The target was a CRM domain-containing protein from Pseudomonadota.

Target sequence: MLQISSAQRRELRAKAHDLNPVVSIAENGLTEGVLKEIEMNLNAHELIKIRVYGDSRENRLAYYEQICARLGAAPVQHIGKLLVVFRPIPAEIAAVNAKKAPKPRRPIPAAPRKSKRAFQG

Starting nanobody, numbered sequentially along the chain: QVQLVESGGGSVQAGGSLRLSCAASGSTYGFVSMGWYRQAPGKQRELVAAITFAGLAVYADFVKGRFTISRDNAKNTVYLQMNSLKPEDTAVYYCKATVLEGPYTVELYDYWGQGTQVTVSS

Computed backbone of the complex, before any changes:
Amino acid sequence: MLQISSAQRRELRAKAHDLNPVVSIAENGLTEGVLKEIEMNLNAHELIKIRVYGDSRENRLAYYEQICARLGAAPVQHIGKLLVVFRPIPAEIAAVNAKKAPKPRRPIPAAPRKSKRAFQG
Amino acid sequence: QVQLVESGGGSVQAGGSLRLSCAASGSTYGFVSMGWYRQAPGKQRELVAAITFAGLAVYADFVKGRFTISRDNAKNTVYLQMNSLKPEDTAVYYCKATVLEGPYTVELYDYWGQGTQVTVSS
């Protein structure tokens, strides 16, 4: 899975707060079709929310681990029945997306160190 | 600091094959993608192929199924199998690794190898 620091995770949590879920995991669980849908959304948006139906926290944690391990994504946040994952889009994939002419729904702004240090003062 | 070690270049007759390797080390935040670019004298550097951690590969149009990119995530190593080589494939081939630069930003940074010469004779 993609490794991120605590500072990076905090910034991504803040960015994810207002996102709506774009993928659901229903009673059939984390199928290959669901994984493809998750990857498609990561390639388009980098930072996404996944809604998991059902009451099992153990299933949600297992799905979270499998998603991040198989897709090379970072776990950002698990809140209730929502899983937040992050995978940045490399330039070669971004070029393919540009030929399809969709704009990213929300670009993930870089959280520059200088901006964070300036606001702490 | 990320370091890239390239190998596998050399000279070959047209129609021949070469296998390039590039091993990456040094990043604590993992590699997002790796790839190969090439540059012939007097030309701009151009994409040959790139591959993500999950195995999604992108190829330049001129490759036309002749080259195959693959990666070994455990070794942070990318391979380029080049078959049916043509004289126009003669260039310096550069490994590129794209990493998530940490710990305070979510920006991507590209690292480049020193290049390996590939020469294809008629």

All structures and binding effects here are model predictions, and experiments might tell a different story.

## Mutant 1: E107W

We begin in the binder's CDR3 with E107W, where the glutamate had no steady target contact. Predicted binding was reduced. The tryptophan reached target Lys114, but binder Leu100 lost target Leu2, perhaps trading useful packing for a peripheral contact. The starting nanobody remained the parent sequence.

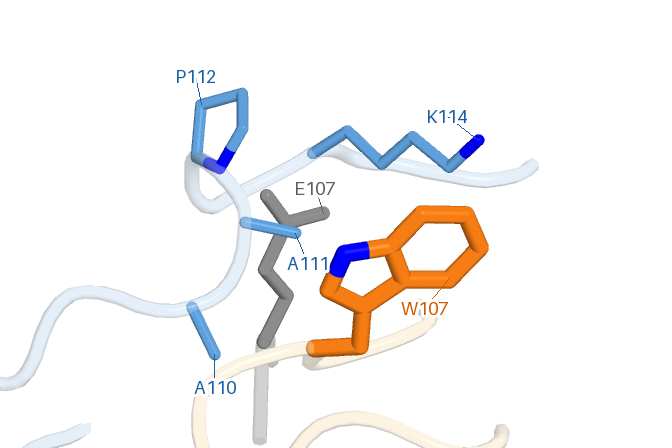
E107W near target Pro112 and Lys114, with the old side chain gray, the new one orange and target residues blue. Here and below, any dashes link polar atoms that lie close in one sampled model; the text goes by what most predictions agree on, which may be fewer bonds.

## Mutant 2: V32R, A50R, L100V, T105S

This mutant combined V32R, A50R, L100V and T105S. Val32 in CDR1 had rested on target Pro88 and Pro90, and Ala50 in CDR2 on target Glu92. In CDR3, Leu100 had touched target Leu2 and Phe86, while Thr105 had a backbone hydrogen bond to target Gln8.

Predicted binding was much weaker, and the complex could not be modelled reliably. Two long, charged arginines may have crowded spaces suited to nonpolar residues, though no replacement could be singled out.

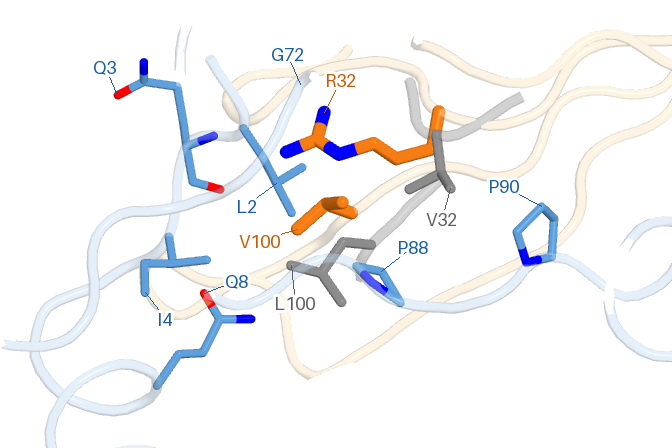
V32R and L100V overlaid on the parent pose, near target Leu2, Pro88 and Pro90.

## Mutant 3: V58N

Next came V58N, at a CDR2 valine that lay against Val96 in a target helix. Predicted binding weakened. The asparagine only grazed target Glu92 and Val96, so a polar amide was probably a poor substitute in this hydrophobic pairing.

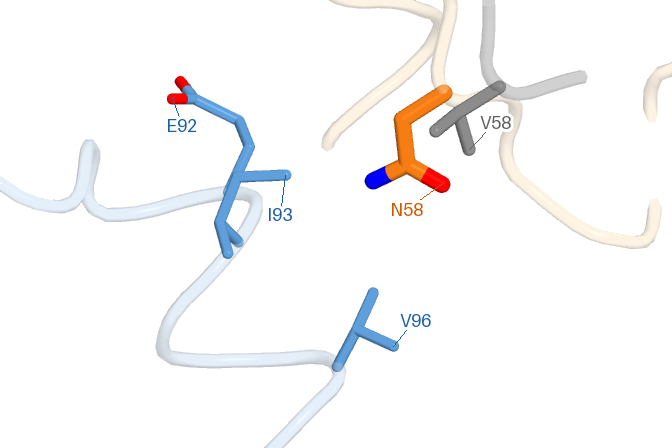
V58N beside target Glu92, Ile93 and Val96.

## Mutant 4: A54V, L56R, L100I, E107G

Here A54V and L56R changed CDR2 residues that touched target Leu71 and Ile93, respectively. In CDR3, L100I altered the contact with target Leu2 and Phe86, and E107G removed a side chain with no steady partner.

Predicted binding was sharply reduced, with no dependable placement of the binder. Putting arginine against a hydrophobic isoleucine was one plausible cause among the four.

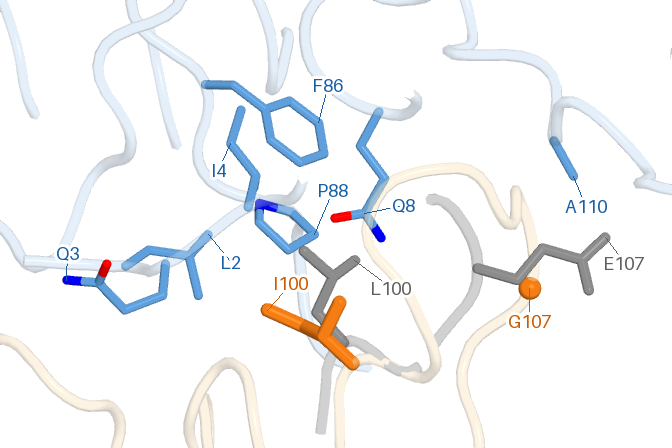
L100I and E107G overlaid on the parent pose, near target Leu2, Phe86 and Ala110.

## Mutant 5: T52W

T52W enlarged a CDR2 threonine that sat against target Ile93. The result was weaker predicted binding. Although the tryptophan touched target Pro90 and Ile93, binder Leu56 lost its own contact with that isoleucine, suggesting that the ring displaced a neighbor.

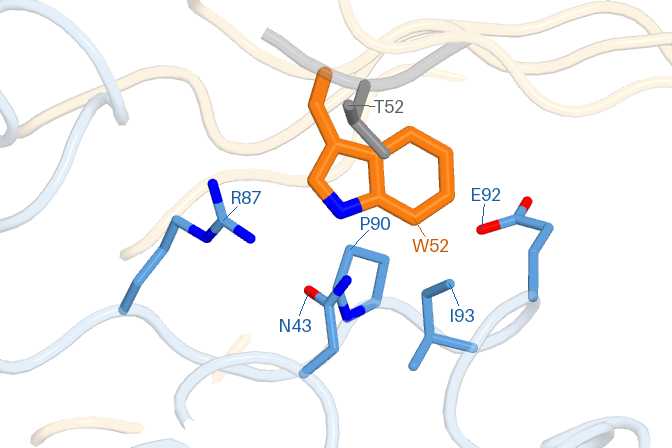
T52W near target Pro90, Glu92 and Ile93.

## Mutant 6: E101L

With E101L we return to CDR3, where the glutamate had a backbone hydrogen bond to target Gln8. Predicted binding was essentially unchanged. The leucine found no steady partner, so the lost bond apparently mattered little. The parent sequence was kept.

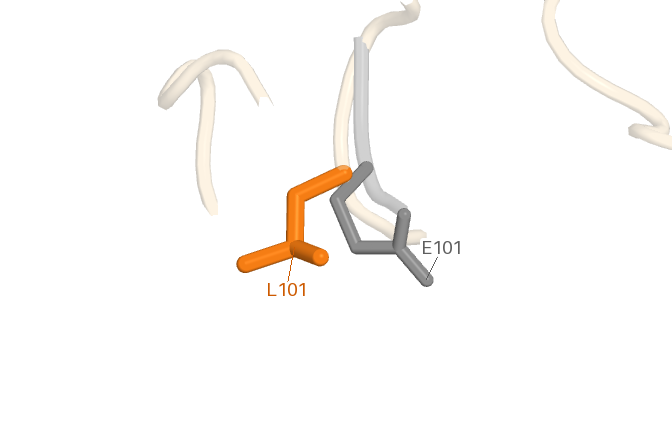
E101L, with no target residue close enough to be drawn.

## Mutant 7: T52A, L100N, V106T, L108S

T52A shortened the CDR2 contact with target Ile93, while L100N, V106T and L108S made CDR3 more polar. Leu100 had touched target Leu2 and Phe86; Val106, target Gln8, Leu12 and Phe86; and Leu108, target Pro88.

Predicted binding was reduced. The binder shifted, bringing its Phe53 onto target Met1 and Leu2 and its Ala52 onto target Pro90. Binder Asn100 merely brushed target Gln8, and the new threonine and serine had no steady contacts. Losing CDR3's hydrophobic face was a likely cause, although the replacements were not separated.

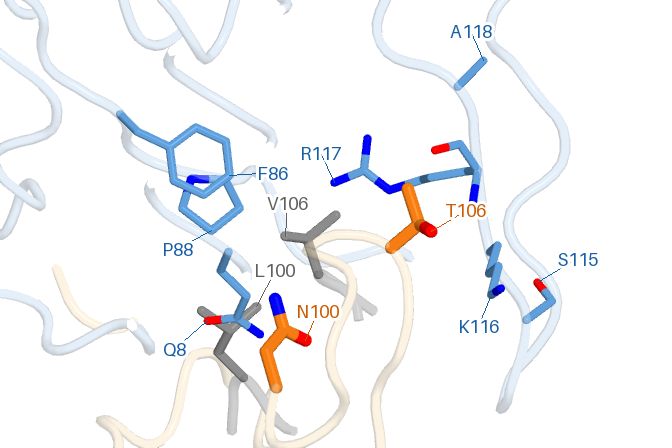
V106T and L100N near target Gln8, Phe86 and Pro88.

## Mutant 8: L100E

L100E changed only the CDR3 leucine lying on target Leu2 and Phe86. This mutant had weaker predicted binding. The glutamate hydrogen-bonded to target Gln8, but the pose moved and binder Val106 lost target Gln8 and Leu12. A new polar bond apparently could not make up for the lost nonpolar packing.

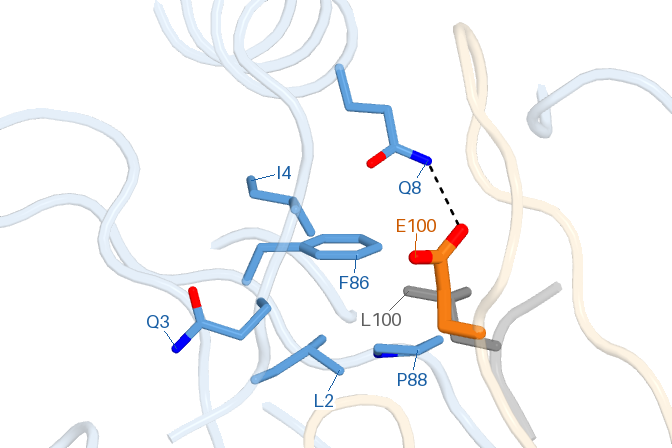
L100E near target Leu2, Gln8 and Phe86.

## Mutant 9: A50M, L56W, L100V, G102H

In CDR2, A50M and L56W enlarged residues touching target Glu92 and Ile93, respectively. In CDR3, L100V shortened the leucine on target Leu2 and Phe86, and G102H replaced a glycine that skimmed target Gln8.

Predicted binding improved, and this mutant became the parent sequence. The methionine spread across target Pro90, Glu92 and Ile93. The tryptophan lay on Glu39 and Met40 in a target helix, and binder Thr52 traded target Ile93 for a hydrogen bond to that glutamate. Binder Val100 kept only target Leu2, and the histidine had no steady partner. Broader CDR2 packing may explain the gain, but the credit belonged to the set.

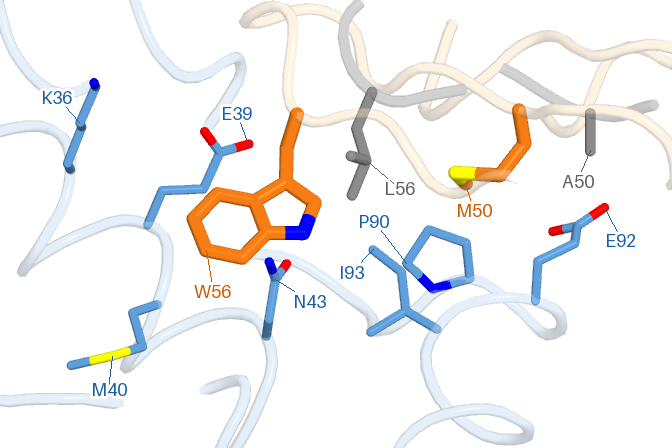
L56W and A50M among target Glu39, Met40, Pro90, Glu92 and Ile93.

## Mutant 10: F53Y

F53Y added a hydroxyl to the CDR2 ring resting on Gly72 in a target loop. Predicted binding stayed about level, and the parent sequence was retained. The tyrosine lightly touched target Ala69 through Gly72, and its hydroxyl seemed to offer no advantage.

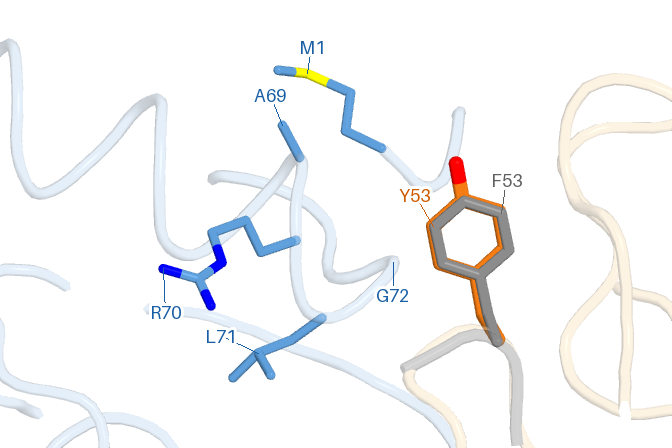
F53Y beside target Ala69, Arg70, Leu71 and Gly72.

## Mutant 11: W56R, V100Q, V106P, L108F

W56R replaced the CDR2 ring on target Glu39 and Met40. It came with V100Q, V106P and L108F in CDR3, where Val100 had touched target Leu2, Val106 target Gln8 and Phe86, and Leu108 target Pro88.

Predicted binding fell steeply, and no trustworthy pose emerged. Four packing residues changed together, so lost hydrophobic contact, a backbone constrained by proline or added bulk could each have contributed.

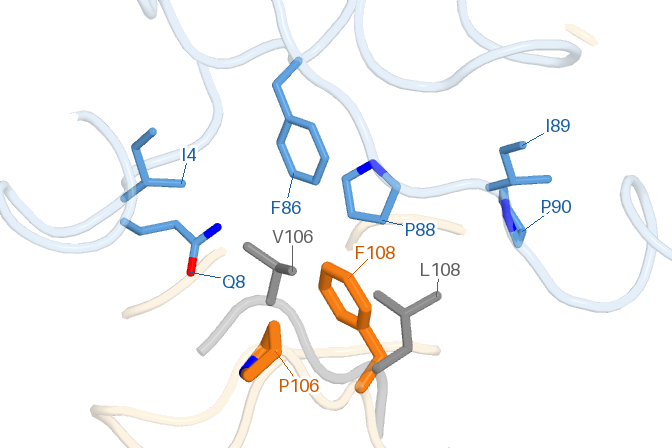
L108F and V106P overlaid on the parent pose, near target Gln8, Phe86 and Pro88.

## Mutant 12: L108F

Now consider L108F alone, at the CDR3 leucine on target Pro88. Predicted binding was far weaker. Yet the phenylalanine touched target Pro88, Ile89 and Pro90, and binder Trp56 gained target Asn43 and Ile93. These contacts did not explain the loss, though the rigid ring may have fitted the loop poorly. This replacement could account for much of the previous mutant's decline.

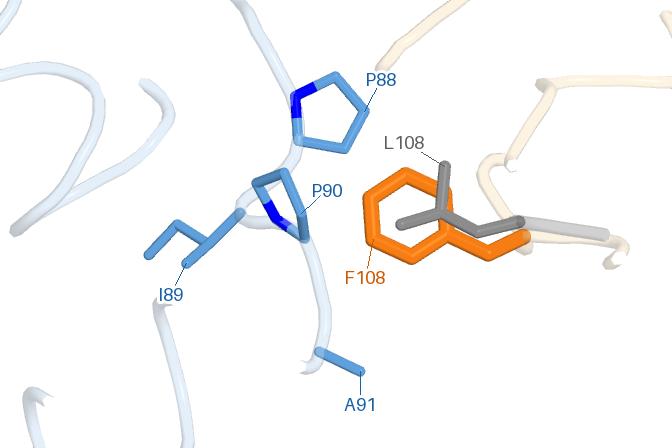
L108F beside target Pro88, Ile89 and Pro90.

## Mutant 13: Y104D

Y104D replaced a CDR3 tyrosine that now lay against Ser5, near the target's N terminus. Predicted binding was stronger, making this the new parent sequence. The aspartate hydrogen-bonded to that serine, and binder Pro103 settled against target Ile4 and Ser5. A short hydrogen-bond acceptor probably suited this small polar partner better than a bulky ring did.

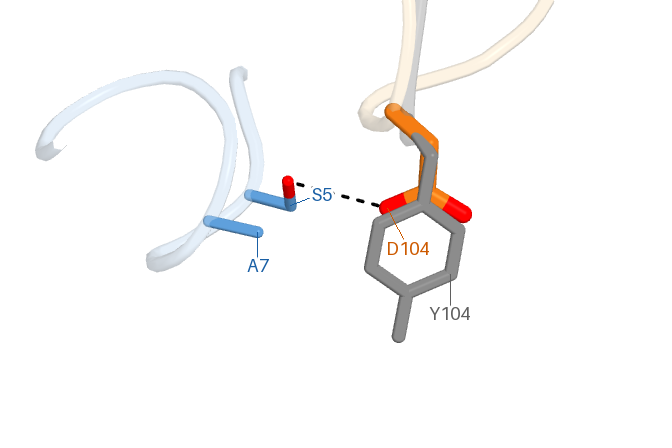
Y104D near target Ser5 and Ala7.

## Mutant 14: T98S

T98S removed a methyl group from a CDR3 residue with no steady target contact. Predicted binding improved, and the replacement joined the parent sequence. The serine had no steady partner either, but binder Val32 gained contact with target Arg87. The effect was presumably indirect, perhaps through a small adjustment of the binder's loops.

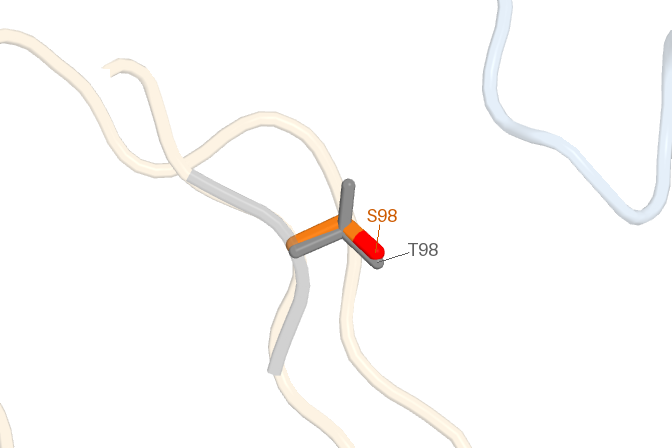
T98S, with no target residue near enough to be drawn.

## Mutant 15: Y29K

In CDR1, Y29K replaced a tyrosine that leaned on target Gln3 and shared a backbone-to-backbone hydrogen bond with it. Predicted binding was reduced. The lysine kept both interactions, and binder Val100 gained target Pro88, so the contacts left the decline unexplained. A flat ring may provide firmer support than a flexible chain.

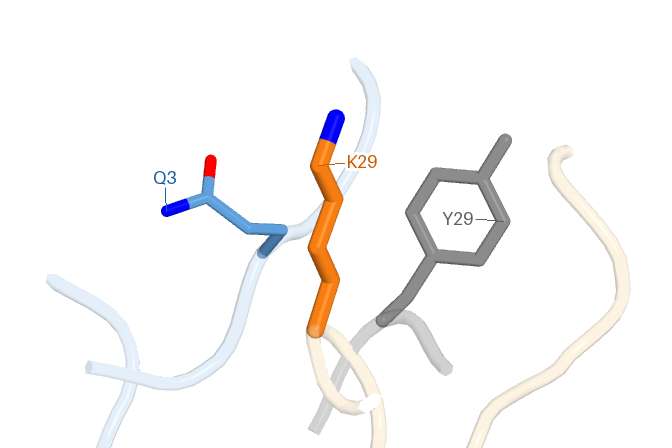
Y29K beside target Gln3.

## Mutant 16: P103S

P103S changed the CDR3 proline that rested on target Ile4 and Ser5 and hydrogen-bonded to the latter through its backbone. Weaker predicted binding followed. The new serine made a backbone hydrogen bond to target Gln8 instead, and binder Asp104 lost its bond to target Ser5. Despite some added packing elsewhere, the proline's rigidity had probably helped align both binder residues.

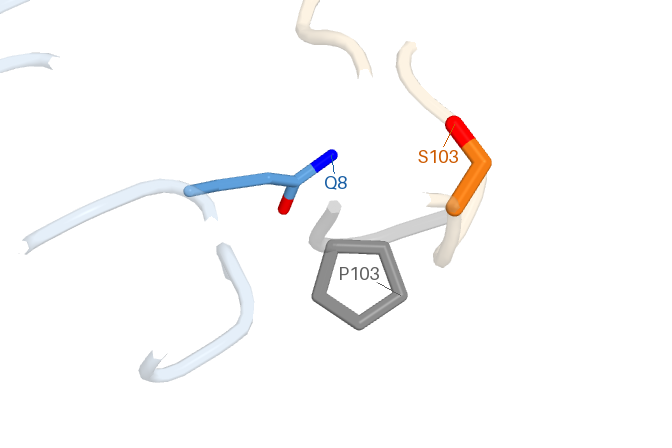
P103S near target Gln8, with the old binder overlaid on the new pose.

## Mutant 17: F53M, V58Y, K96P, D104Y

In CDR2, F53M replaced the ring on target Arg70 and Gly72, and V58Y enlarged a valine that grazed target Ile93 and Val96. In CDR3, K96P replaced the lysine salt-bridged to target Glu92, and D104Y reverted the aspartate bonded to target Ser5.

Predicted binding was greatly reduced, with no reliable complex. Removing the salt bridge while putting proline at the base of CDR3 was a plausible cause, but it was not tested alone.

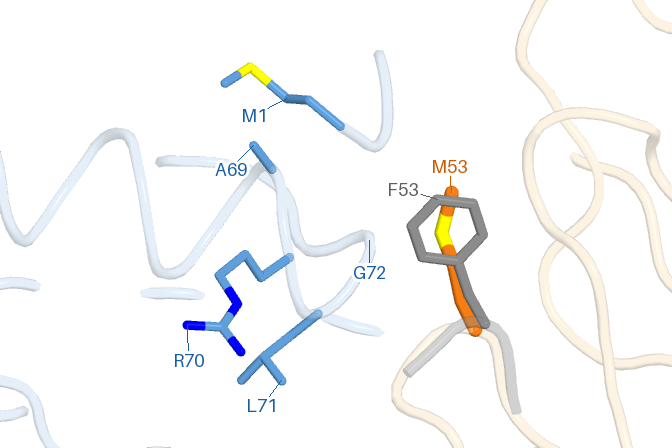
F53M overlaid on the parent pose, near target Arg70, Leu71 and Gly72.

## What the predictions favored

The best design was mutant 14, carrying A50M, L56W, T98S, L100V, G102H and Y104D. Its interface was confidently modelled, and its predicted binding was far stronger than the starting nanobody's.

Final sequence: QVQLVESGGGSVQAGGSLRLSCAASGSTYGFVSMGWYRQAPGKQRELVAMITFAGWAVYADFVKGRFTISRDNAKNTVYLQMNSLKPEDTAVYYCKASVVEHPDTVELYDYWGQGTQVTVSS

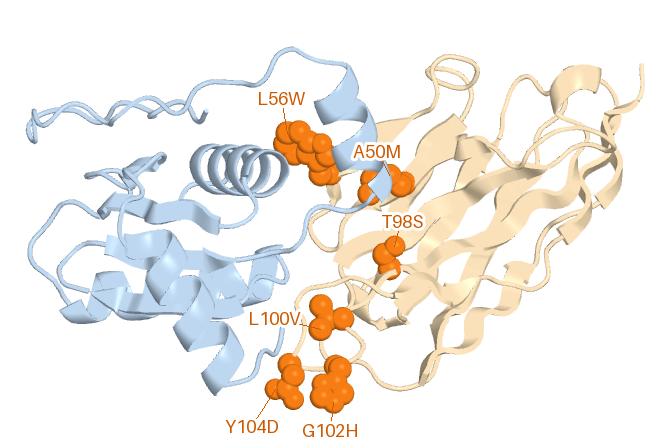
The final complex, with the target pale blue, the binder pale orange and side chains that differ from the start as orange spheres.

So what did this target want? Around target Pro90, Glu92 and Ile93, the predictions favored a design with a flexible, nonpolar methionine at binder position 50. Binder Lys96 and framework Tyr37 supplied a salt bridge and a hydrogen bond to that glutamate. At target Glu39 and Met40, the favored design paired binder Trp56 for packing with a small hydrogen-bonding Thr52.

Along the target's N terminus, the predictions favored an aromatic Tyr29, a rigid Pro103 and a short, polar Asp104 on the binder. Aliphatic side chains at binder positions 100, 106 and 108 covered target Leu2, Phe86 and Pro88, and serine was preferred over threonine at 98.

The predictions argued against polar replacements at binder positions 58 and 100, and against large rings at 52, 107 and especially 108, even when those rings added contacts.